Substitutions at the interface of a minibinder and a DUF1016 protein

The target is a DUF1016 N-terminal domain-containing protein from Micrococcales.

Target sequence: MTDSPDLALPSGYTDLLGELKNRVRAARTQAIRTVNSQLIALYWSIGRTILERQEVESWGSGVIGRLADDLRAEFPEMRGLSRSNGPGAFS

Starting binder sequence: SFKRIFNDFERFNSELLAKKRRGEYIDFEESKRMLLSFIKQVHKYDPSEFVADLIRRVEEAKSVDDLLDVLVDFVPRINLVRLKLKAQ

This is the structural model for those sequences.
Amino acid sequence: MTDSPDLALPSGYTDLLGELKNRVRAARTQAIRTVNSQLIALYWSIGRTILERQEVESWGSGVIGRLADDLRAEFPEMRGLSRSNGPGAFS
Amino acid sequence: SFKRIFNDFERFNSELLAKKRRGEYIDFEESKRMLLSFIKQVHKYDPSEFVADLIRRVEEAKSVDDLLDVLVDFVPRINLVRLKLKAQ
């Protein structure tokens, strides 16, 4: 049932740990869902800004690629900036 | 044309986010049908497994929150497809 010997831990320890882990996972999932609208708006805004720079200031694909790389380096946890999802289409 | 798809999606996305922010009613079945239509249209321009997976995730969605989770991934992708096509 547990990865640890029961002799070293009080009765019910493994069940409590499992319950607390589940609470943490559920809370993190709900927190992500709460911010999804803001993430959608943010990613839309970033895309619009890049499109405007391409059109108005004639930023070339090399500059836009560098910008995408710099953003990913600063915010590696943000999946909307991930190379595996979309930025590979630039390449 | 992709420009028309993109502009129609912009309107859909803006209206959906505004309703969500205001706490207004969102028709789940209508929103699911519209989002699925947009992603399928984009798939014609980007026939990747990534976009195919977005289609499956919308088909499996059971709530507006599920649709928003798909949008978090779809919005960066439709922007990249738009950028790629304009660079041609």

All structures and outcomes here are computed: a model's assessment of the predicted interface, rather than an experiment, decides each comparison.

What happens if Glu10Asp shortens an acidic side chain in the binder's first helix? Predicted affinity stays about the same, and the starting design remains the parent sequence. Glu10 rests against the target's Trp44. Aspartate keeps that contact and adds a hydrogen bond to it and a salt bridge to target Arg48, yet these polar links bring no net gain.

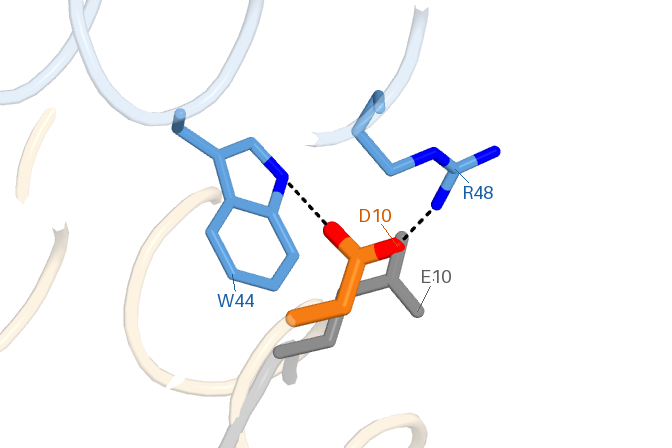
Glu10Asp beside target Trp44 and Arg48, with the old side chain gray, the new one orange and target residues blue. Here and below, any dashes link polar atoms that lie close in one sampled model; the text counts only contacts that most of the models share.

How does a variant with Phe6Tyr, Asp66Ser and Pro76Arg fare? It is predicted to weaken binding and is dropped. Tyr6 keeps phenylalanine's contacts with target Trp44 and Leu51, while Ser66 gives up a faint touch on target Arg33. Arg76 hydrogen-bonds to the backbone of target Met78 but leaves Gly80, and binder Asp73 loses its salt bridge. No single substitution can be blamed.

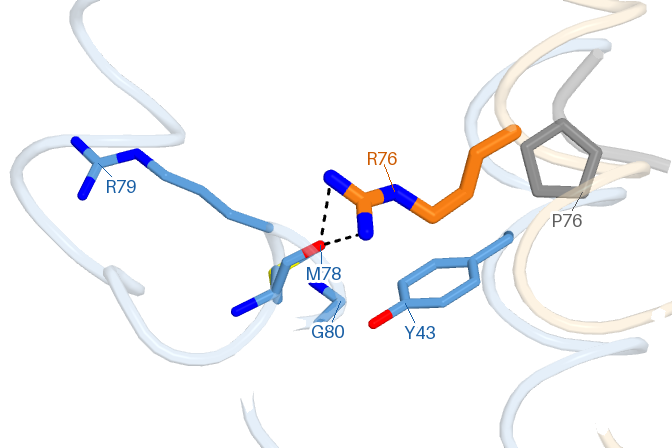
Pro76Arg with target Tyr43, Met78, Arg79 and Gly80.

What about Val72Trp and Leu83Met, both in the binder's fourth helix? Predicted affinity decreases, so neither is kept. Tryptophan loses valine's contacts with target Asn36 and Ile40, reaching Tyr43 and the Glu77 backbone instead, while methionine still meets target Ile50 and Leu51. The whole binder shifts, perhaps to accommodate the bulky ring.

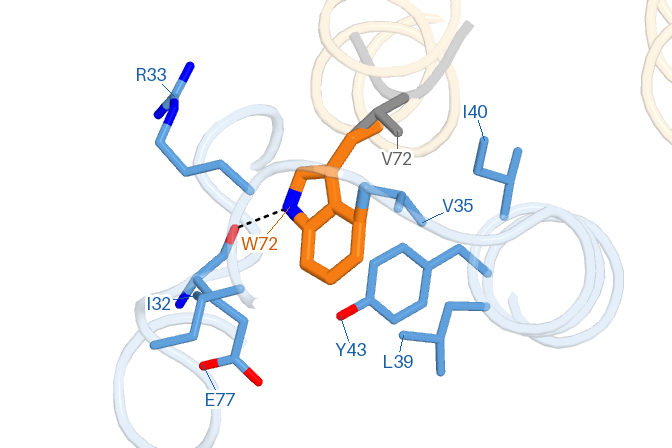
Val72Trp amid target residues including Leu39, Ile40, Tyr43 and Glu77.

Does Phe50Met, in the binder's third helix, make a difference? Expected binding hardly changes, and phenylalanine stays. Its ring lies against target Asn85, whereas methionine finds no lasting partner, suggesting that this particular contact contributes little.

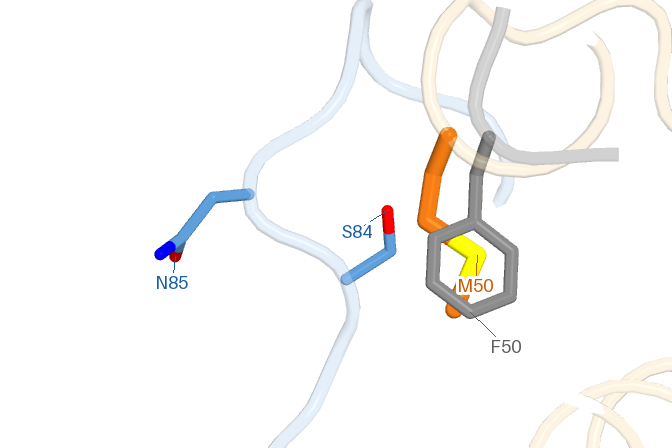
Phe50Met near target Ser84 and Asn85.

What should we expect from Asn13Ile, Glu49Asp and Asp73Ser together? This variant is predicted to strengthen binding and becomes the parent sequence. Ile13 settles against target Ile40, which asparagine only grazed, and Asp49 gains a backbone hydrogen bond with target Ser84. Ser73 surrenders the salt bridge to target Arg79, while binder Phe50 moves onto that arginine and its neighbour Gly80. Better nonpolar packing may outweigh the lost charge pair, though the credit belongs to the set.

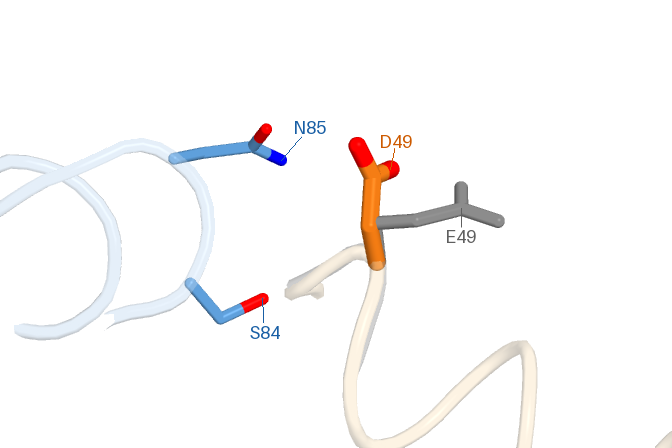
Glu49Asp near target Ser84 and Asn85, with the old binder laid onto the new pose.

Would Arg77Val with Leu80Tyr help or hurt? The pair is expected to hurt and is set aside. In the parent sequence, Arg77 hydrogen-bonds to the backbone of target Gly80 and Ser82, which valine's side chain cannot do. Tyr80 forms hydrogen bonds to target Asp69 and Arg72 but abandons target Leu81 and Phe90. The new bonds apparently fail to repay the looser hold on the target's loop.

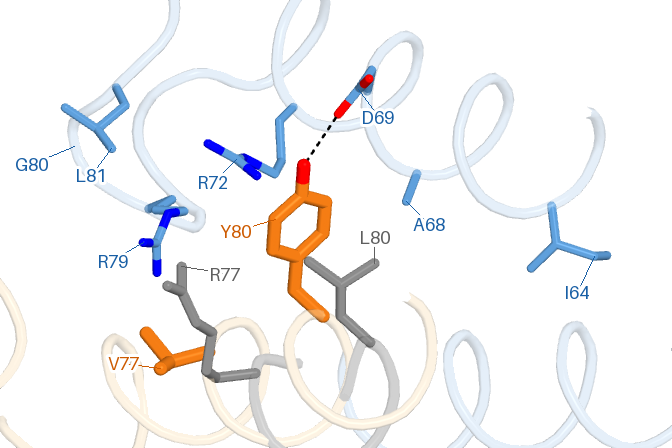
Leu80Tyr and Arg77Val with target residues including Ala68, Asp69, Arg72, Gly80 and Leu81.

Does exchanging one positive residue for another, Lys84Arg, matter? By the model, binding is about as likely as before, and lysine is retained. It lies along target Ile64 and Phe90, while arginine merely brushes Ile64, so this packing seems dispensable.

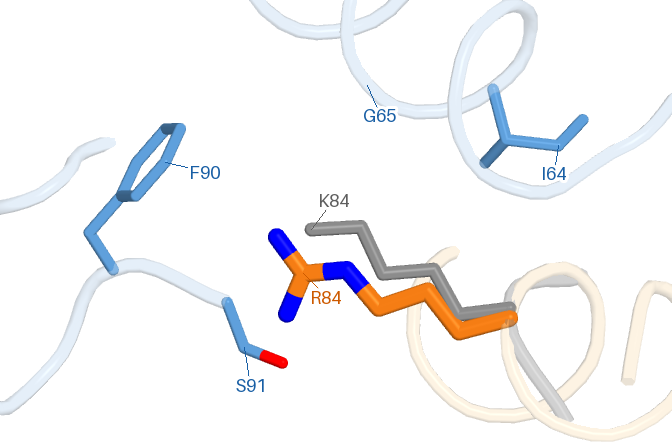
Lys84Arg beside target Ile64, Gly65, Phe90 and Ser91.

What follows from combining Asp49Leu and Leu83Met? Predicted affinity decreases sharply, and the parent sequence stands. Leu49 loses the backbone hydrogen bond with target Ser84. Met83 keeps target Ile50 and Ile64 but lets go of Leu51 and Gln54, and binder Phe50 comes away from the target's loop. Either substitution could be responsible.

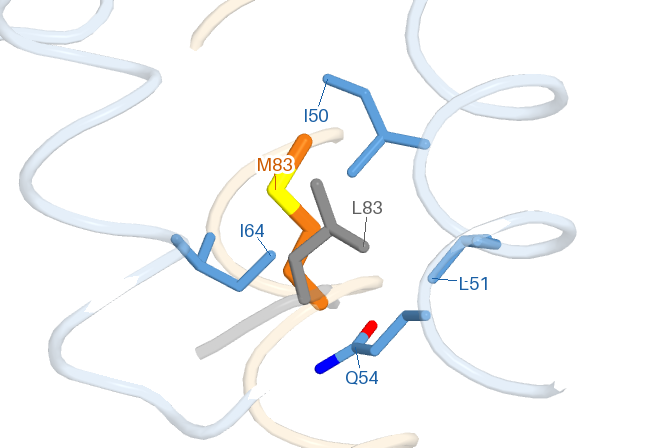
Leu83Met among target Ile50, Leu51, Gln54 and Ile64.

How does the interface respond when Asn79Val replaces a polar side chain with a nonpolar one? Predicted affinity increases, and the substitution is carried forward. Valine gives up asparagine's hydrogen bond to the backbone of target Tyr43 but still sits against Trp44 and Gly47, and binder Ile13 now reaches that tryptophan too. A compact residue probably suits this spot better than an amide, which is costly to strip of water.

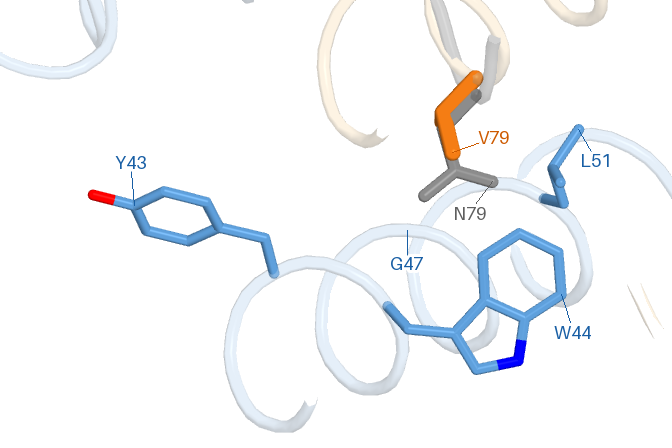
Asn79Val facing target Tyr43, Trp44, Gly47 and Leu51.

And a change in the opposite direction, Ala87Asn, near the binder's end? The model makes this variant less likely to bind, so alanine stays. Alanine nestles against target Gly60 and Ser61; asparagine bonds to the backbone of target Trp59 but loses Ser61. A close fit may count for more here than an added hydrogen bond.

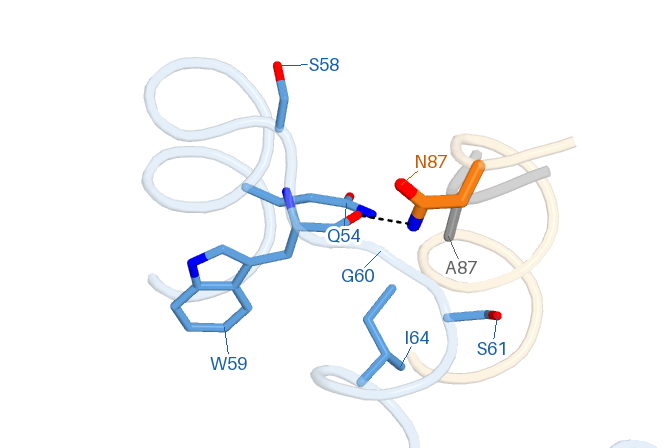
Ala87Asn with target residues including Trp59, Gly60 and Ser61.

Where do Glu10Asp, Leu71Ile and Leu83Phe lead? They are predicted to weaken binding greatly and are discarded. Asp10 keeps target Trp44 and Arg48, and Ile71 still meets target Ile40. Phe83, however, leaves target Ile50 and Leu51 for Ser61 and Gly65, and the backbone hydrogen bond with target Gln54 disappears. Since Glu10Asp alone was neutral in the starting design, suspicion falls mainly on the larger ring, although its effect is not isolated.

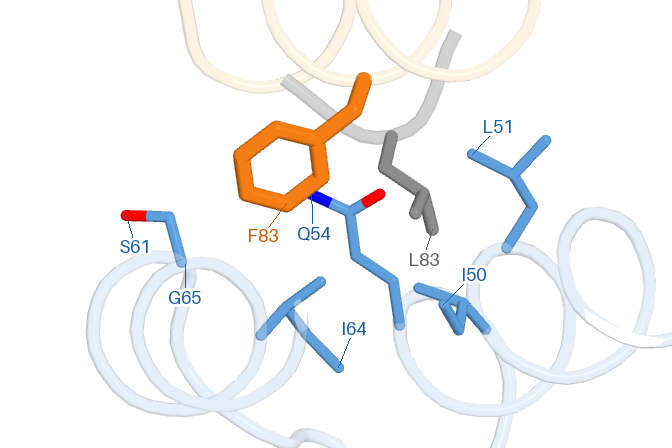
Leu83Phe with target Ile50, Leu51, Gln54, Ser61, Ile64 and Gly65.

What comes of Phe50Leu together with Leu83Glu? By the model, this variant is far less likely to bind, and it is not kept. No reliable arrangement of the complex emerges, so the new contacts are unknown. In the parent sequence, Phe50 covers target Arg79 and Gly80, and Leu83 sits among target Ile50, Leu51 and Ile64, where burying a charge would plausibly be expensive.

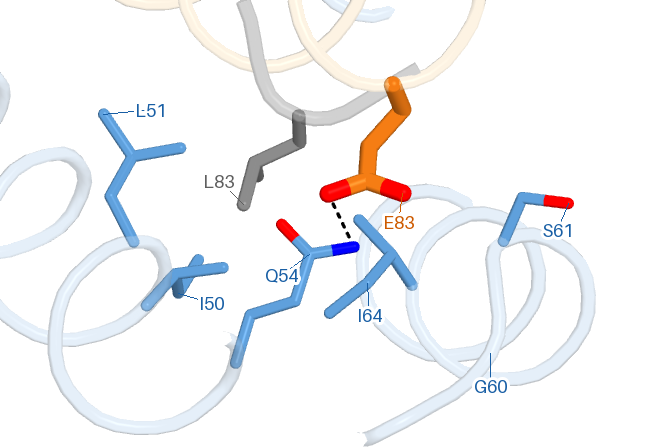
Leu83Glu with target residues including Ile50, Leu51, Gln54 and Ile64.

How about Glu10Met, Leu17Ile and Val79Pro? Predicted affinity falls steeply, leaving the parent sequence in place. Again the model cannot place the binder with confidence. At stake are Glu10's salt bridge to target Arg48, Leu17's fit against target Ile40 and Ala41, and Val79's seat on target Trp44. A new proline could distort the fourth helix, but that is only an inference.

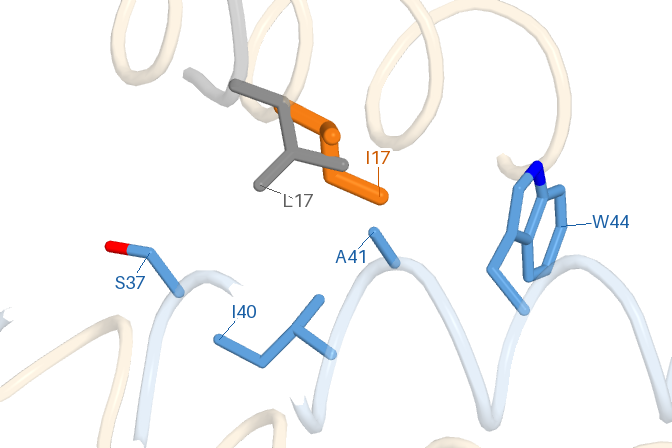
Leu17Ile near target Ser37, Ile40, Ala41 and Trp44.

What do Lys20Glu and Asp69Glu do? They are expected to help, and both enter the parent sequence. Lys20 holds a positive charge close to the target's Arg33, and glutamate turns that repulsion into a salt bridge. Binder Val64 and Leu68 also close in on the arginine. Binder position 69 only skims target Asn36 before and after, so the charge reversal is the likelier cause, though it is not tested alone.

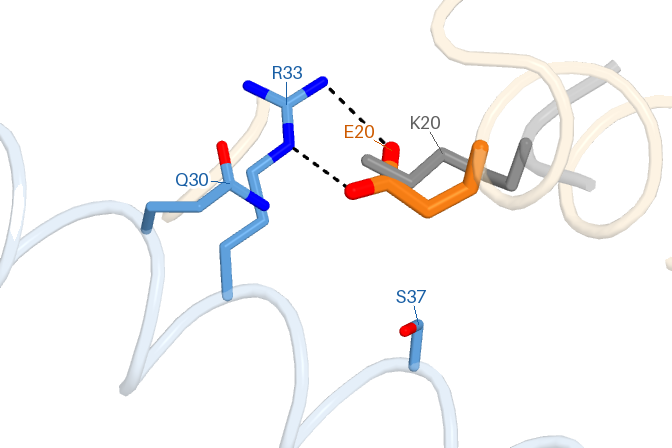
Lys20Glu beside target Gln30, Arg33 and Ser37.

What if Glu10Trp, Pro76Tyr and Lys84Leu add hydrophobic surface? A large decrease in predicted affinity follows, and none is adopted. Trp10 touches target Trp44 and Arg48 but cannot form the salt bridge. Tyr76 keeps target Tyr43 while losing proline's contacts with Met78, Gly80 and Leu81, and Leu84 finds target Ile50 and Ala68. The binder shifts and its Phe50 leaves the loop, suggesting that the added bulk spoils the existing fit.

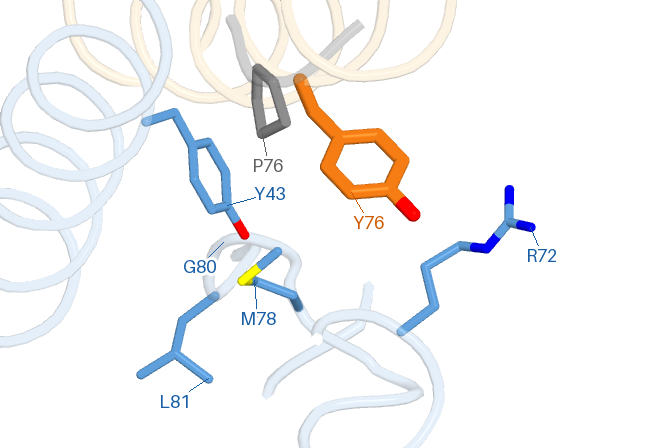
Pro76Tyr with target Tyr43, Arg72, Met78, Gly80 and Leu81.

Do Glu69Asp and Lys84Phe tip the balance either way? Predicted binding is essentially level, so the parent sequence is unchanged. Either acid at binder position 69 scarcely reaches target Asn36. Phe84 leans on target Ser61 and Ile64, where lysine now makes little contact, but the extra packing yields no evident benefit.

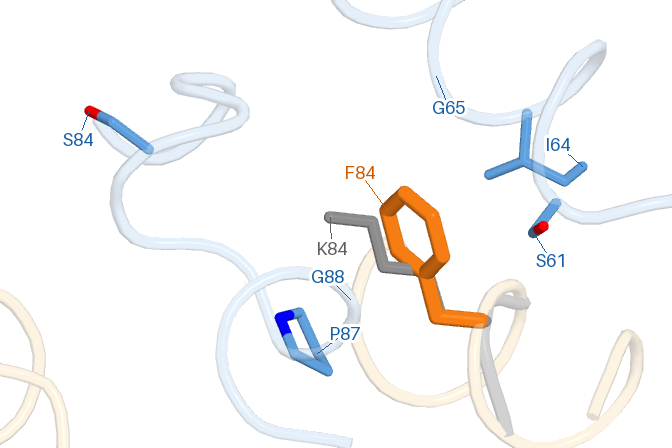
Lys84Phe near target residues including Ser61, Ile64 and Ser84.

What is the effect of Val79Ser with Arg82Trp? The model expects much the same affinity, and neither is taken up. Serine makes only glancing contact with target Trp44 and Gly47, while Trp82 rests on target Leu51 as arginine did. Binder Glu10 also loses its salt bridge. The contacts do not explain the tie: a small serine may be tolerated, or tryptophan may compensate.

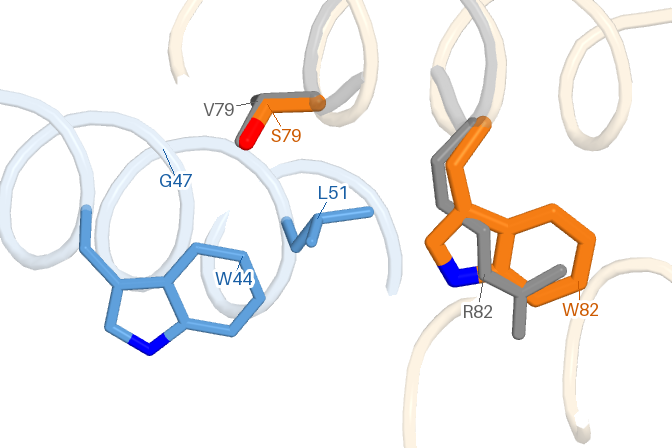
Val79Ser and Arg82Trp facing target Trp44, Gly47 and Leu51.

How does a variant carrying Phe50Arg and Arg77Gln compare? It is predicted to bind more weakly and is rejected. Arg50 fails to reproduce the ring's packing against target Arg79 and Gly80, and Gln77 loses the hydrogen bonds to the backbone of target Gly80 and Ser82. Both changes loosen contact with the same loop, which probably accounts for the decline.

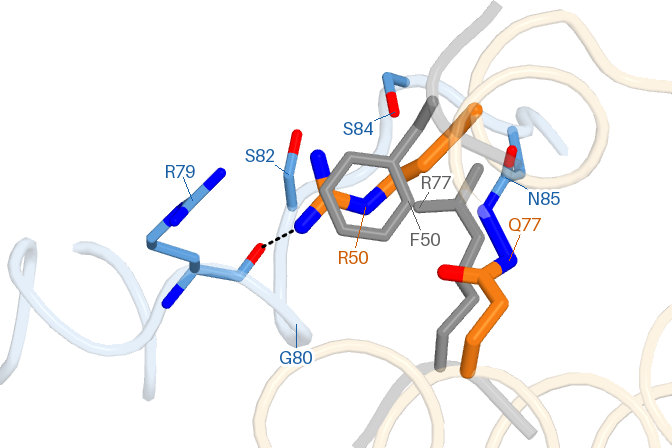
Phe50Arg and Arg77Gln with target Arg79, Gly80, Ser82, Ser84 and Asn85.

What happens with Phe9Val and Arg77Glu? Predicted affinity decreases, and the parent sequence holds. Val9 still touches target Trp44, although binder Val79 no longer does. Glutamate cannot donate the hydrogen bonds that Arg77 offers the target's backbone. This fits the other replacements of Arg77, though each came with a second substitution.

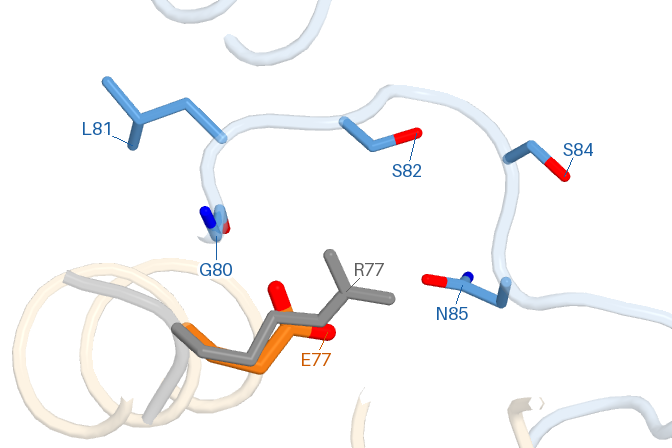
Arg77Glu beside target Gly80, Leu81, Ser82, Ser84 and Asn85.

The best design overall carries Asn13Ile, Lys20Glu, Glu49Asp, Asp69Glu, Asp73Ser and Asn79Val. By the model, it is far more likely to bind than the starting design, and its interface is predicted with confidence.

Its sequence: SFKRIFNDFERFISELLAKERRGEYIDFEESKRMLLSFIKQVHKYDPSDFVADLIRRVEEAKSVDDLLEVLVSFVPRIVLVRLKLKAQ

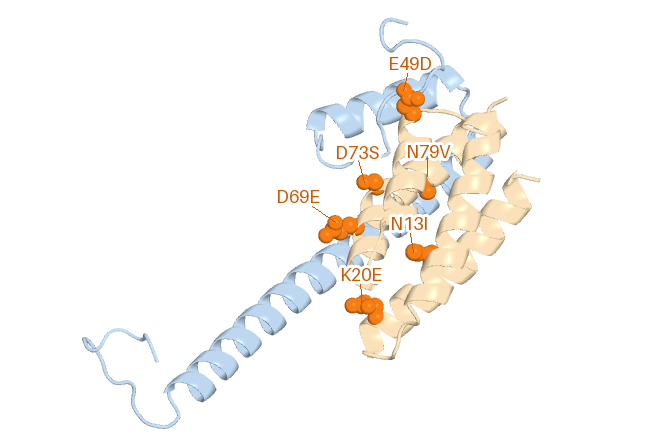
The whole final complex, with the target pale blue, the binder pale orange and side chains that differ from the start as orange spheres.

So what does this target want from a binder? The predictions favor a nonpolar face, built from the first and fourth helices, over target Ile40, Tyr43, Trp44 and Leu51. Binder Phe6, Phe9, Ile13, Leu17, Leu68, Leu71, Val72 and Val75 supply it, along with a compact residue at 79, where valine is the only substitution to help on its own. Further along, they favor binder Leu83 among target Ile50, Leu51 and Ile64, and a small Ala87 against target Gly60 and Ser61.

At the target's loop around Gly80, the predictions favor binder Phe50 and Pro76 for packing and Arg77 for backbone hydrogen bonds, with Asp49 and Ser73 as part of a helpful set. Around the edges they favor complementary charges: binder Glu20 and Asp65 with target Arg33, binder Glu10 with target Arg48, and binder Lys86 with target Glu55. Binder position 84 tolerates arginine or phenylalanine.

The predictions argue against a positive charge facing target Arg33, bulky residues at binder positions 72 and 76, proline at 79, and replacing binder Arg77 or Leu83, although these warnings rest on variants with several substitutions. They also give little reason to trade a snug nonpolar contact for an extra hydrogen bond.